# Side-chain changes in an antibody Fv against ThiS

The target is the sulfur carrier protein ThiS from Parapedobacter.

Target sequence: MEITINQQTVSVNQGISLAAVLSDYGVQEPKGVAVAVNETVVPQKHWHAALLQPNDRLTIIKAAQGG

Starting Fv, numbered sequentially along each chain: VH: QVQLVQSGAEVKKPGASVKVSCKASGYTFTDSTIHWVRQAPGQGLEWMGYISPKTDYTNYHQNFKDRVTMTRDTSISTAYMELSRLRSDDTAVYYCAREDLSGWFGYAFDPWGQGTTVTVSS VL: DIVMSQSPSSLSASVGDRVTITCKSSQSLTAVFFGLNFLAWYQQKPGKSPKLLIYWGSTRESGVPDRFSGSGSGTDFTLTISSLQPEDFATYYCQQEWADDTFGQGTKLEIK

Structure prediction before any mutation:
């Protein structure tokens, strides 16, 4: 299925969790990271439970993270 | 009206297990997570973990991880919490609470169940 | 775990008083880009379940009187009751909503 990460279309497995997408995107630690799905912020406690749907739009903000 | 109704009070011996039920009504059970929180006599609130009824995903607090099991039956809109190897300091009121999930995230716990008193004594 | 510290642990006040209760977290609860604070306040009366008052730091739950207000950001948050009523004597808890949930230890508000 296709989703958008920071306005870039990517192909991912059907039913992938938000946590798995963040890991694939290079987020190794949750500290300093905020993410919204379709303009709704998802708190860290729900990243593993949140399953993505086709055409979901993710906004990932990495604050205070090096490089 | 959104409502969580819990099973009745329990008295247990040390080493036993207890299973508390939480029946939900007035909303689509799979749209919200169910949290479990306990309160020992005269003490504050202690978060134990949550279950997602939609996915069966569980997240347990480290202090309970090896003794707690959270389950659900979506056909009867009911969540369960089982705590094993009970000891006297597990004496508490056990609450279930719904995290209101408008879309992909929750805001807070509303409503709470009425609480289930579990007493562990020799 | 995100540690939540409430102050004071207890207080005595009279009907009509303005009271404030503070809550401090061990890390920021603010999603700055999105303008959200992941903090809630609850009221609990003896023998009753907690009742949600405030979520997102400052949003009143439906049916909560206007005298209850929440404020703050980052690591410092305040619950204010602008004119204390007889039914407001209770224990109040803050809760962080970002990571695995944690509560402050509670503030018991008693009638003077």
């Amino acid at each position: 299925m296709e989703i958008t990460i920071n306005q870039q279309t990517v192909s991912v497995n059907q039913g992938i969790s938000l946590a798995a997408v963040l890991s694939d995107y290079g987020v190794q630690e949750p500290k300093g990271v905020a993410v919204a799905v379709n303009e709704t912020v998802v708190p860290q406690k729900h990243w593993h439970a949140a399953l993505l749907q086709p055409n979901d739009r993710l906004t990932i903000i990495k604050a205070a993270q090096g490089g | 009206q959104v409502q969580l109704v819990q099973s009745g009070a329990e008295v247990k011996k040390p080493g036993a297990s207890v299973k508390v039920s939480c029946k939900a009504s007035g909303y689509t059970f799979t749209d919200s997570t169910i949290h479990w929180v306990r309160q020992a006599p005269g003490q504050g609130l202690e978060w134990m973990g949550y279950i997602s009824p939609k996915t069966d995903y569980t997240n347990y607090h480290q202090n309970f991880k090896d003794r707690v099991t959270m389950t659900r039956d979506t056909s009867i809109s009911t969540a369960y919490m089982e705590l094993s190897r009970l000891r006297s300091d597990d004496t508490a009121v056990y609450y279930c609470a719904r995290e209101d999930l408008s879309g992909w995230f929750g805001y807070a716990f509303d409503p709470w169940g009425q609480g289930t008193t579990v007493t562990v004594s020799s | 775990d995100i540690v939540m510290s409430q102050s004071p642990s207890s207080l005595s006040a009279s009907v009509g008083d303005r009271v404030t209760i503070t809550c401090k977290s061990s890390q920021s609860l603010t999603a700055v880009f999105f303008g959200l604070n992941f903090l809630a306040w609850y009221q609990q009366k003896p023998g009753k379940s907690p009742k949600l008052l405030i979520y997102w730091g400052s949003t009143r739950e439906s049916g909560v009187p206007d005298r209850f207000s929440g404020s703050g950001s980052g690591t410092d948050f305040t619950l204010t009751i602008s004119s204390l009523q007889p039914e407001d004597f209770a224990t109040y808890y803050c809760q962080q909503e970002w990571a695995d949930d944690t509560f402050g230890q509670g503030t018991k508000l008693e009638i003077k």

All structures and shifts in binding described here are computed predictions, unconfirmed by measurement.

## The heavy-chain loops

The first trial makes heavy-chain W104->I, replacing a tryptophan that rests against target V37 and A50. Predicted affinity is about the same, so the starting design remains the running best. The isoleucine meets target T40 instead, suggesting that the tryptophan's contacts are dispensable.

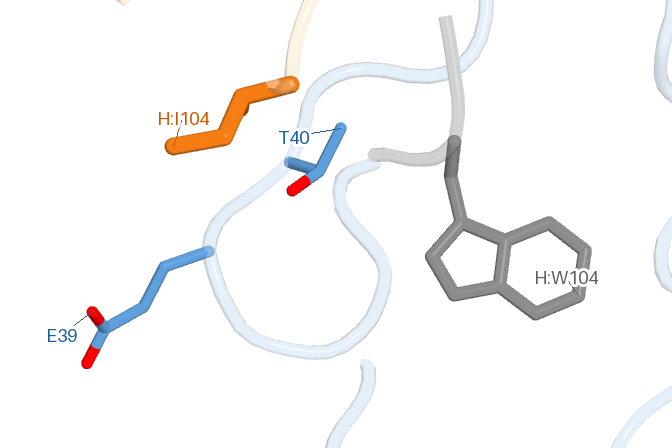
Heavy-chain W104->I near target E39 and T40, with the old side chain overlaid in gray, the new one in orange and target residues in blue. In every panel, a dashed line is a polar contact in that particular model; the text goes by what most predictions agree on, which may be fewer bonds.

Heavy-chain G106->F changes a glycine with no steady target contact. Modelled engagement holds roughly level, and the glycine stays. The new ring lies against target T40, V42, P43 and H46, so added contact does not guarantee a gain.

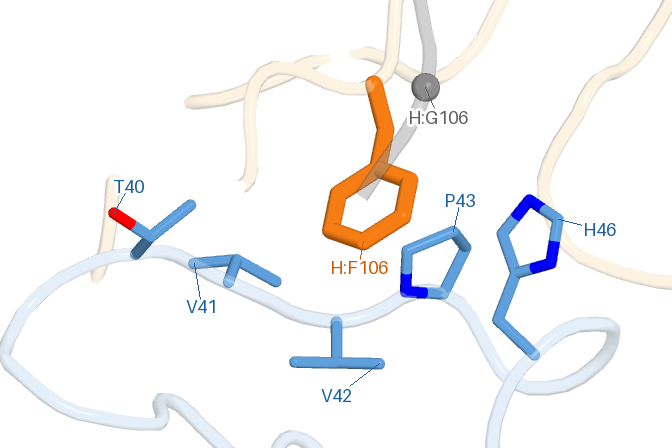
Heavy-chain G106->F with target T40, V42, P43 and H46.

Heavy-chain Y50->Q replaces a tyrosine that leans on target K45 and H46, hydrogen-bonding to H46 and the K45 backbone. The variant is predicted to bind less strongly and is dropped. It yields no reliable pose; glutamine can form hydrogen bonds, but probably lacks the ring's reach and packing surface.

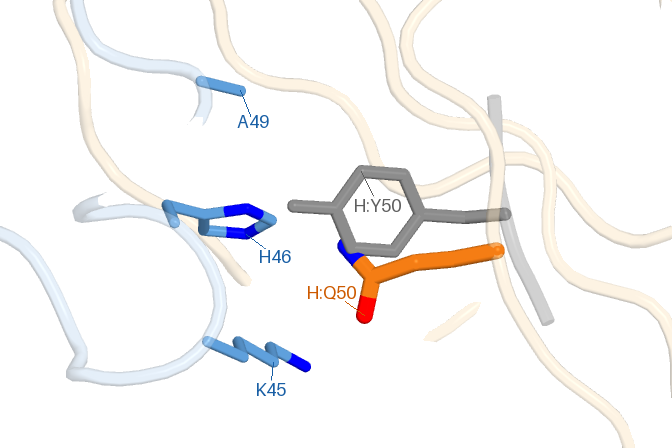
Heavy-chain Y50->Q with target K45, H46 and A49.

Heavy-chain F105->Y adds a hydroxyl to a ring touching target T40. The computed interaction roughly matches that of the running best, which stands. Tyrosine keeps the same contact, and its hydroxyl apparently adds little.

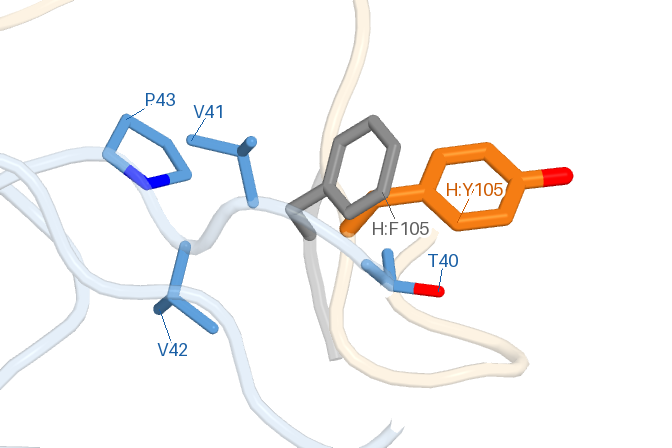
Heavy-chain F105->Y with target T40 through P43.

Heavy-chain T33->Y enlarges a residue that only grazes target H46. The predicted consequence for complex formation is a gain, making this the running best. The tyrosine packs against target H46 and A49, plausibly filling space that threonine leaves open. Other contacts shift too, including a new backbone hydrogen bond from heavy-chain Y107 to target K45.

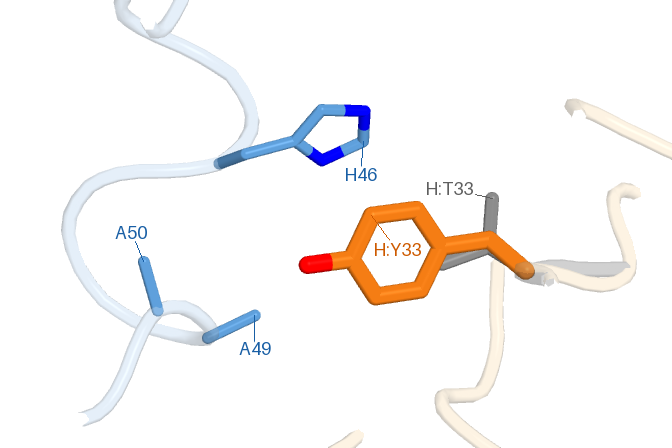
Heavy-chain T33->Y with target H46, A49 and A50.

## The target's helix and neighboring strands

Consider light-chain D100->Y, at an aspartate that brushes target K45. Relative to the running best, predicted affinity is lowered, and the aspartate stays. Tyrosine touches K45 just as lightly, so the cost may lie in losing a negative charge near the lysine.

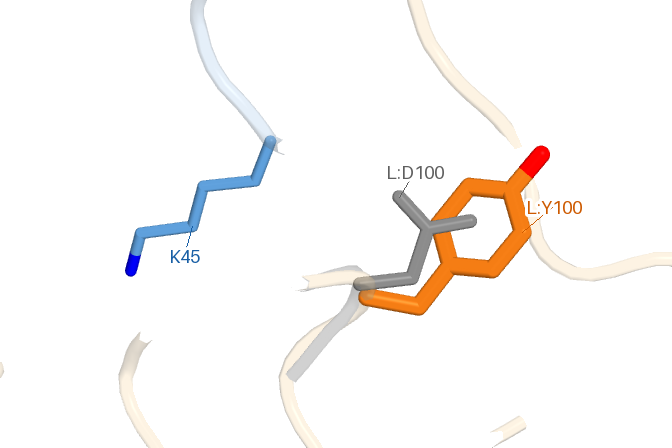
Light-chain D100->Y with target K45.

Light-chain F34->L replaces a ring lying across target A34, V35, A36, V41 and I61. Modelled engagement fades sharply, and the change is discarded. No dependable pose emerges, but leucine is probably too small to cover this hydrophobic patch as a flat ring does.

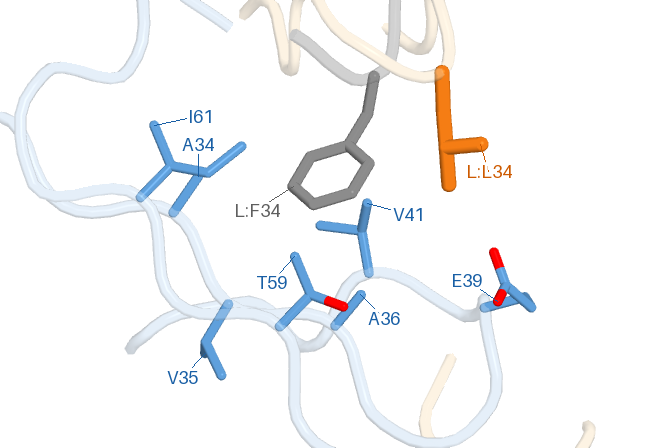
Light-chain F34->L with target A34, V35, A36, V41 and I61.

Heavy-chain Y57->T shortens a side chain resting on target H48 and A49. Bearing this change, the binder is expected to bind less strongly, so the tyrosine remains. Threonine keeps the A49 contact but loses H48, which suggests that reaching the histidine matters.

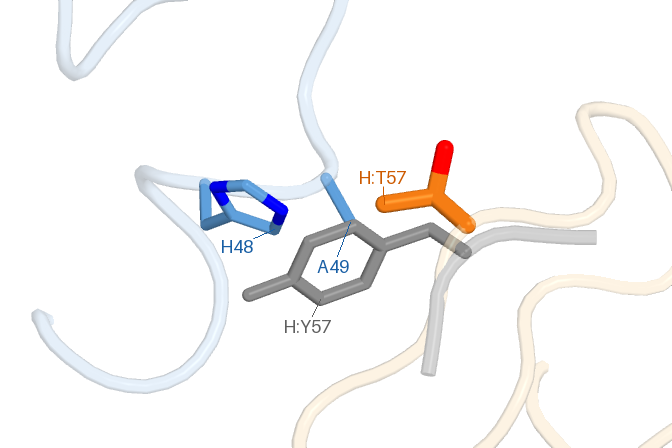
Heavy-chain Y57->T with target H48 and A49.

Light-chain E97->T changes a glutamate in marginal contact with target P43 and K45. The computed interaction is far stronger, and the variant becomes the running best. Threonine touches the same residues just as faintly, so its contacts do not explain the result. A small, neutral side chain may suit the loop better.

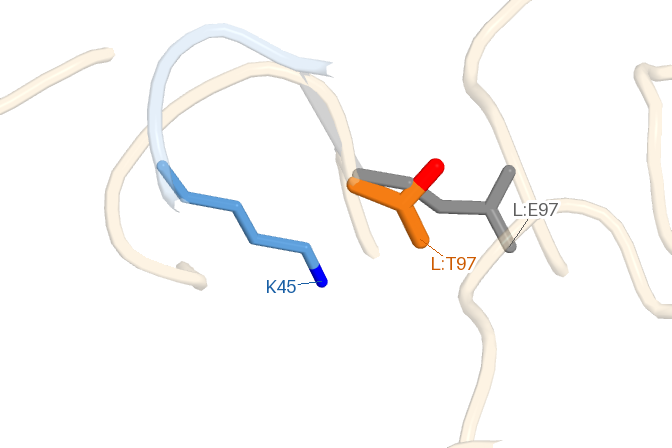
Light-chain E97->T with target K45.

## Both chains around target V41 to H46

The next trial combines heavy-chain Y57->I and Y107->M with light-chain F38->L and T97->D. Heavy-chain Y57 touches target H48 and A49, while Y107 covers target V41, P43 and H46 and hydrogen-bonds to V41 and K45. Light-chain F38 meets target P43, and T97 skims P43 and K45. The predicted consequence is a large loss, and nothing is kept. The pose is uncertain; removing three rings probably strips away packing, though no single change can be blamed.

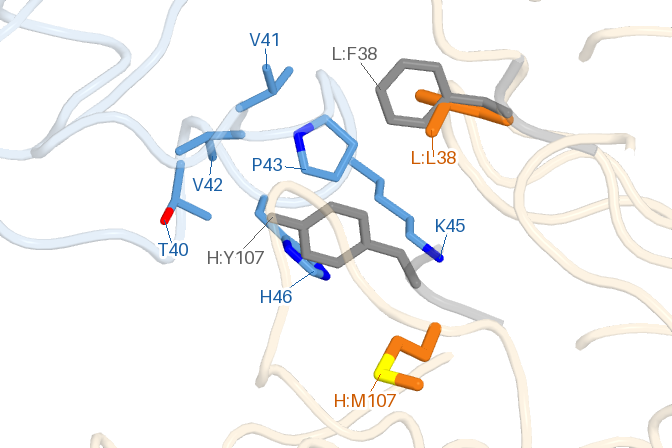
Heavy-chain Y107->M and light-chain F38->L, overlaid on the earlier pose, with target V41, P43, K45 and H46.

Take light-chain A99->V, where alanine lightly touches target Q44 and K45. Predicted affinity falls far below the running best, so alanine stays. Valine packs against Q44, which alone does not explain the drop. Its branched side chain might disturb the backbone hydrogen bonds between neighboring light-chain W98 and the target.

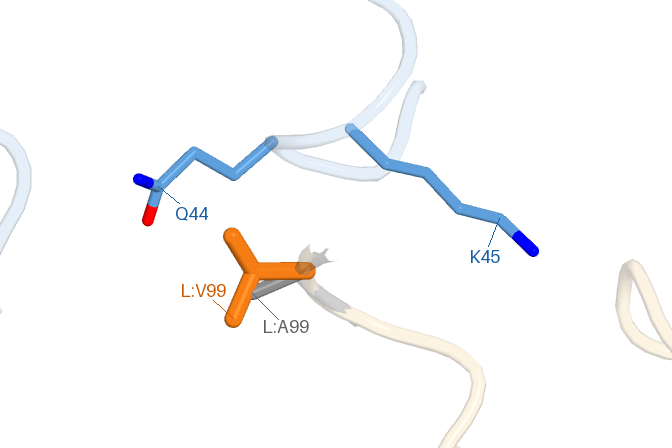
Light-chain A99->V with target Q44 and K45.

Another trial joins heavy-chain Y33->S and Y107->Q to light-chain F34->N and D101->P. The two tyrosines together contact target V41, P43, K45, H46 and A49. The phenylalanine covers target A34, A36 and V41, and the aspartate forms a salt bridge with K45. Modelled engagement fades greatly, and the running best stands. With no trustworthy pose, lost ring packing and a lost charge pair are plausible causes that cannot be separated.

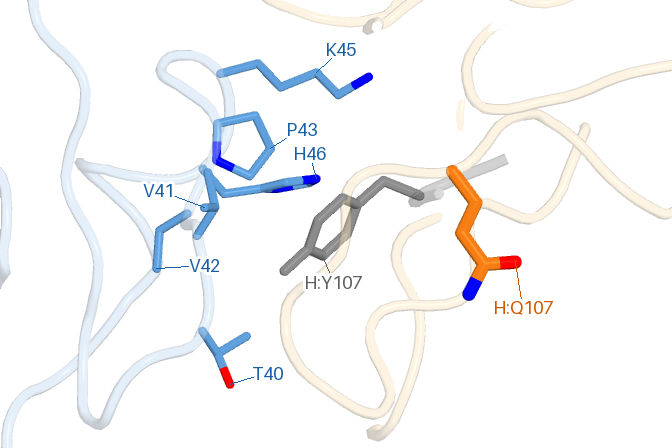
Heavy-chain Y107->Q with target V41, P43, K45 and H46.

## The rim and center of the interface

Heavy-chain W104->K and F105->Q come together with light-chain A31->V and G35->N. None of the four old residues steadily contacts the target in the running best. The variant is predicted to bind more strongly, and all four changes are carried forward. Only the valine reaches the target, grazing A34, so contacts explain little. Polar residues may suit the exposed heavy-chain positions, but the credit belongs to the set.

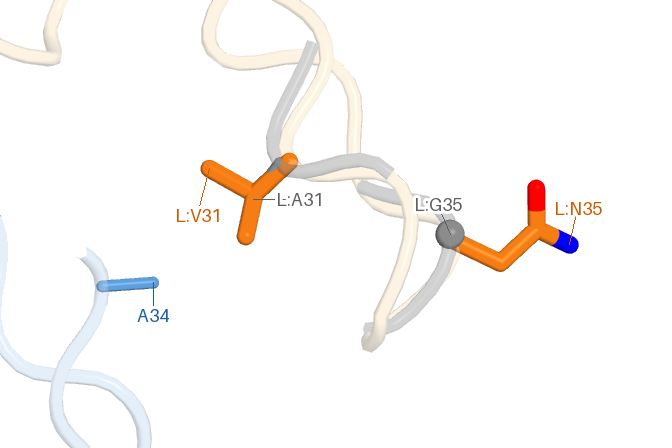
Light-chain A31->V and G35->N with target A34.

Light-chain F33->V trims a ring that sits against target I61. The computed interaction is about equal to that of the running best, which is retained. Valine still reaches I61, so a smaller hydrophobic group seems sufficient.

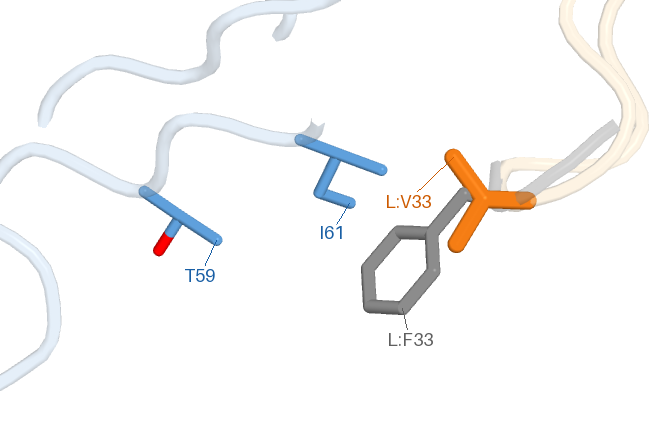
Light-chain F33->V with target T59 and I61.

Heavy-chain Y57->N, E99->Q and L101->F are tried with light-chain W98->P. The tyrosine touches target H48 and A49, the glutamate pairs with K45 and hydrogen-bonds to H46, and the leucine brushes H46. The tryptophan lies against target P43, Q44 and W47, with backbone hydrogen bonds to Q44 and K45. The prediction for complex formation is a large loss, and the set is dropped. No pose can be assigned with confidence. Proline lacks a backbone NH and glutamine cannot form a salt bridge, so both may contribute, but neither is tested alone.

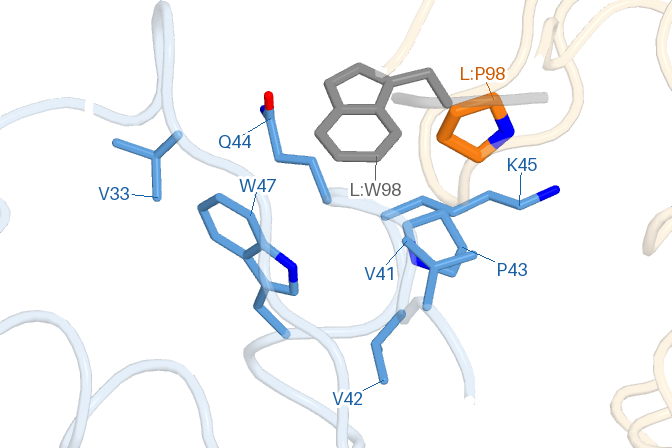
Light-chain W98->P, overlaid on the earlier pose, with target P43, Q44, K45 and W47.

## The whole interface

The overall best carries heavy-chain T33->Y, W104->K and F105->Q with light-chain A31->V, G35->N and E97->T. It is predicted to bind far better than the start, through a confidently modelled interface.

Its sequence: VH: QVQLVQSGAEVKKPGASVKVSCKASGYTFTDSYIHWVRQAPGQGLEWMGYISPKTDYTNYHQNFKDRVTMTRDTSISTAYMELSRLRSDDTAVYYCAREDLSGKQGYAFDPWGQGTTVTVSS VL: DIVMSQSPSSLSASVGDRVTITCKSSQSLTVVFFNLNFLAWYQQKPGKSPKLLIYWGSTRESGVPDRFSGSGSGTDFTLTISSLQPEDFATYYCQQTWADDTFGQGTKLEIK

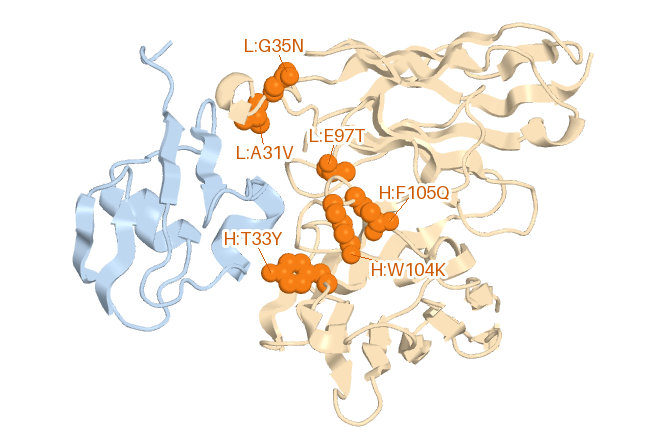
The final complex, with the target pale blue, the binder pale orange and side chains that differ from the start as orange spheres.

The predictions favor tyrosines at heavy-chain 33, 50 and 57 along the target's K45 to A49 helical stretch, and phenylalanine at light-chain 34 over target A34, A36 and V41. The best model also has heavy-chain Y107 and light-chain W98 combining ring packing with backbone hydrogen bonds, and heavy-chain E99 and light-chain D101 pairing with target K45, although these four are changed only in groups.

Near target K45, the predictions prefer aspartate to tyrosine at light-chain 100 but threonine to glutamate at light-chain 97, so more negative charge is not always better. They tolerate variation at heavy-chain 104 to 106 and light-chain 33. They disfavor shrinking the central aromatic residues or enlarging light-chain A99 to valine.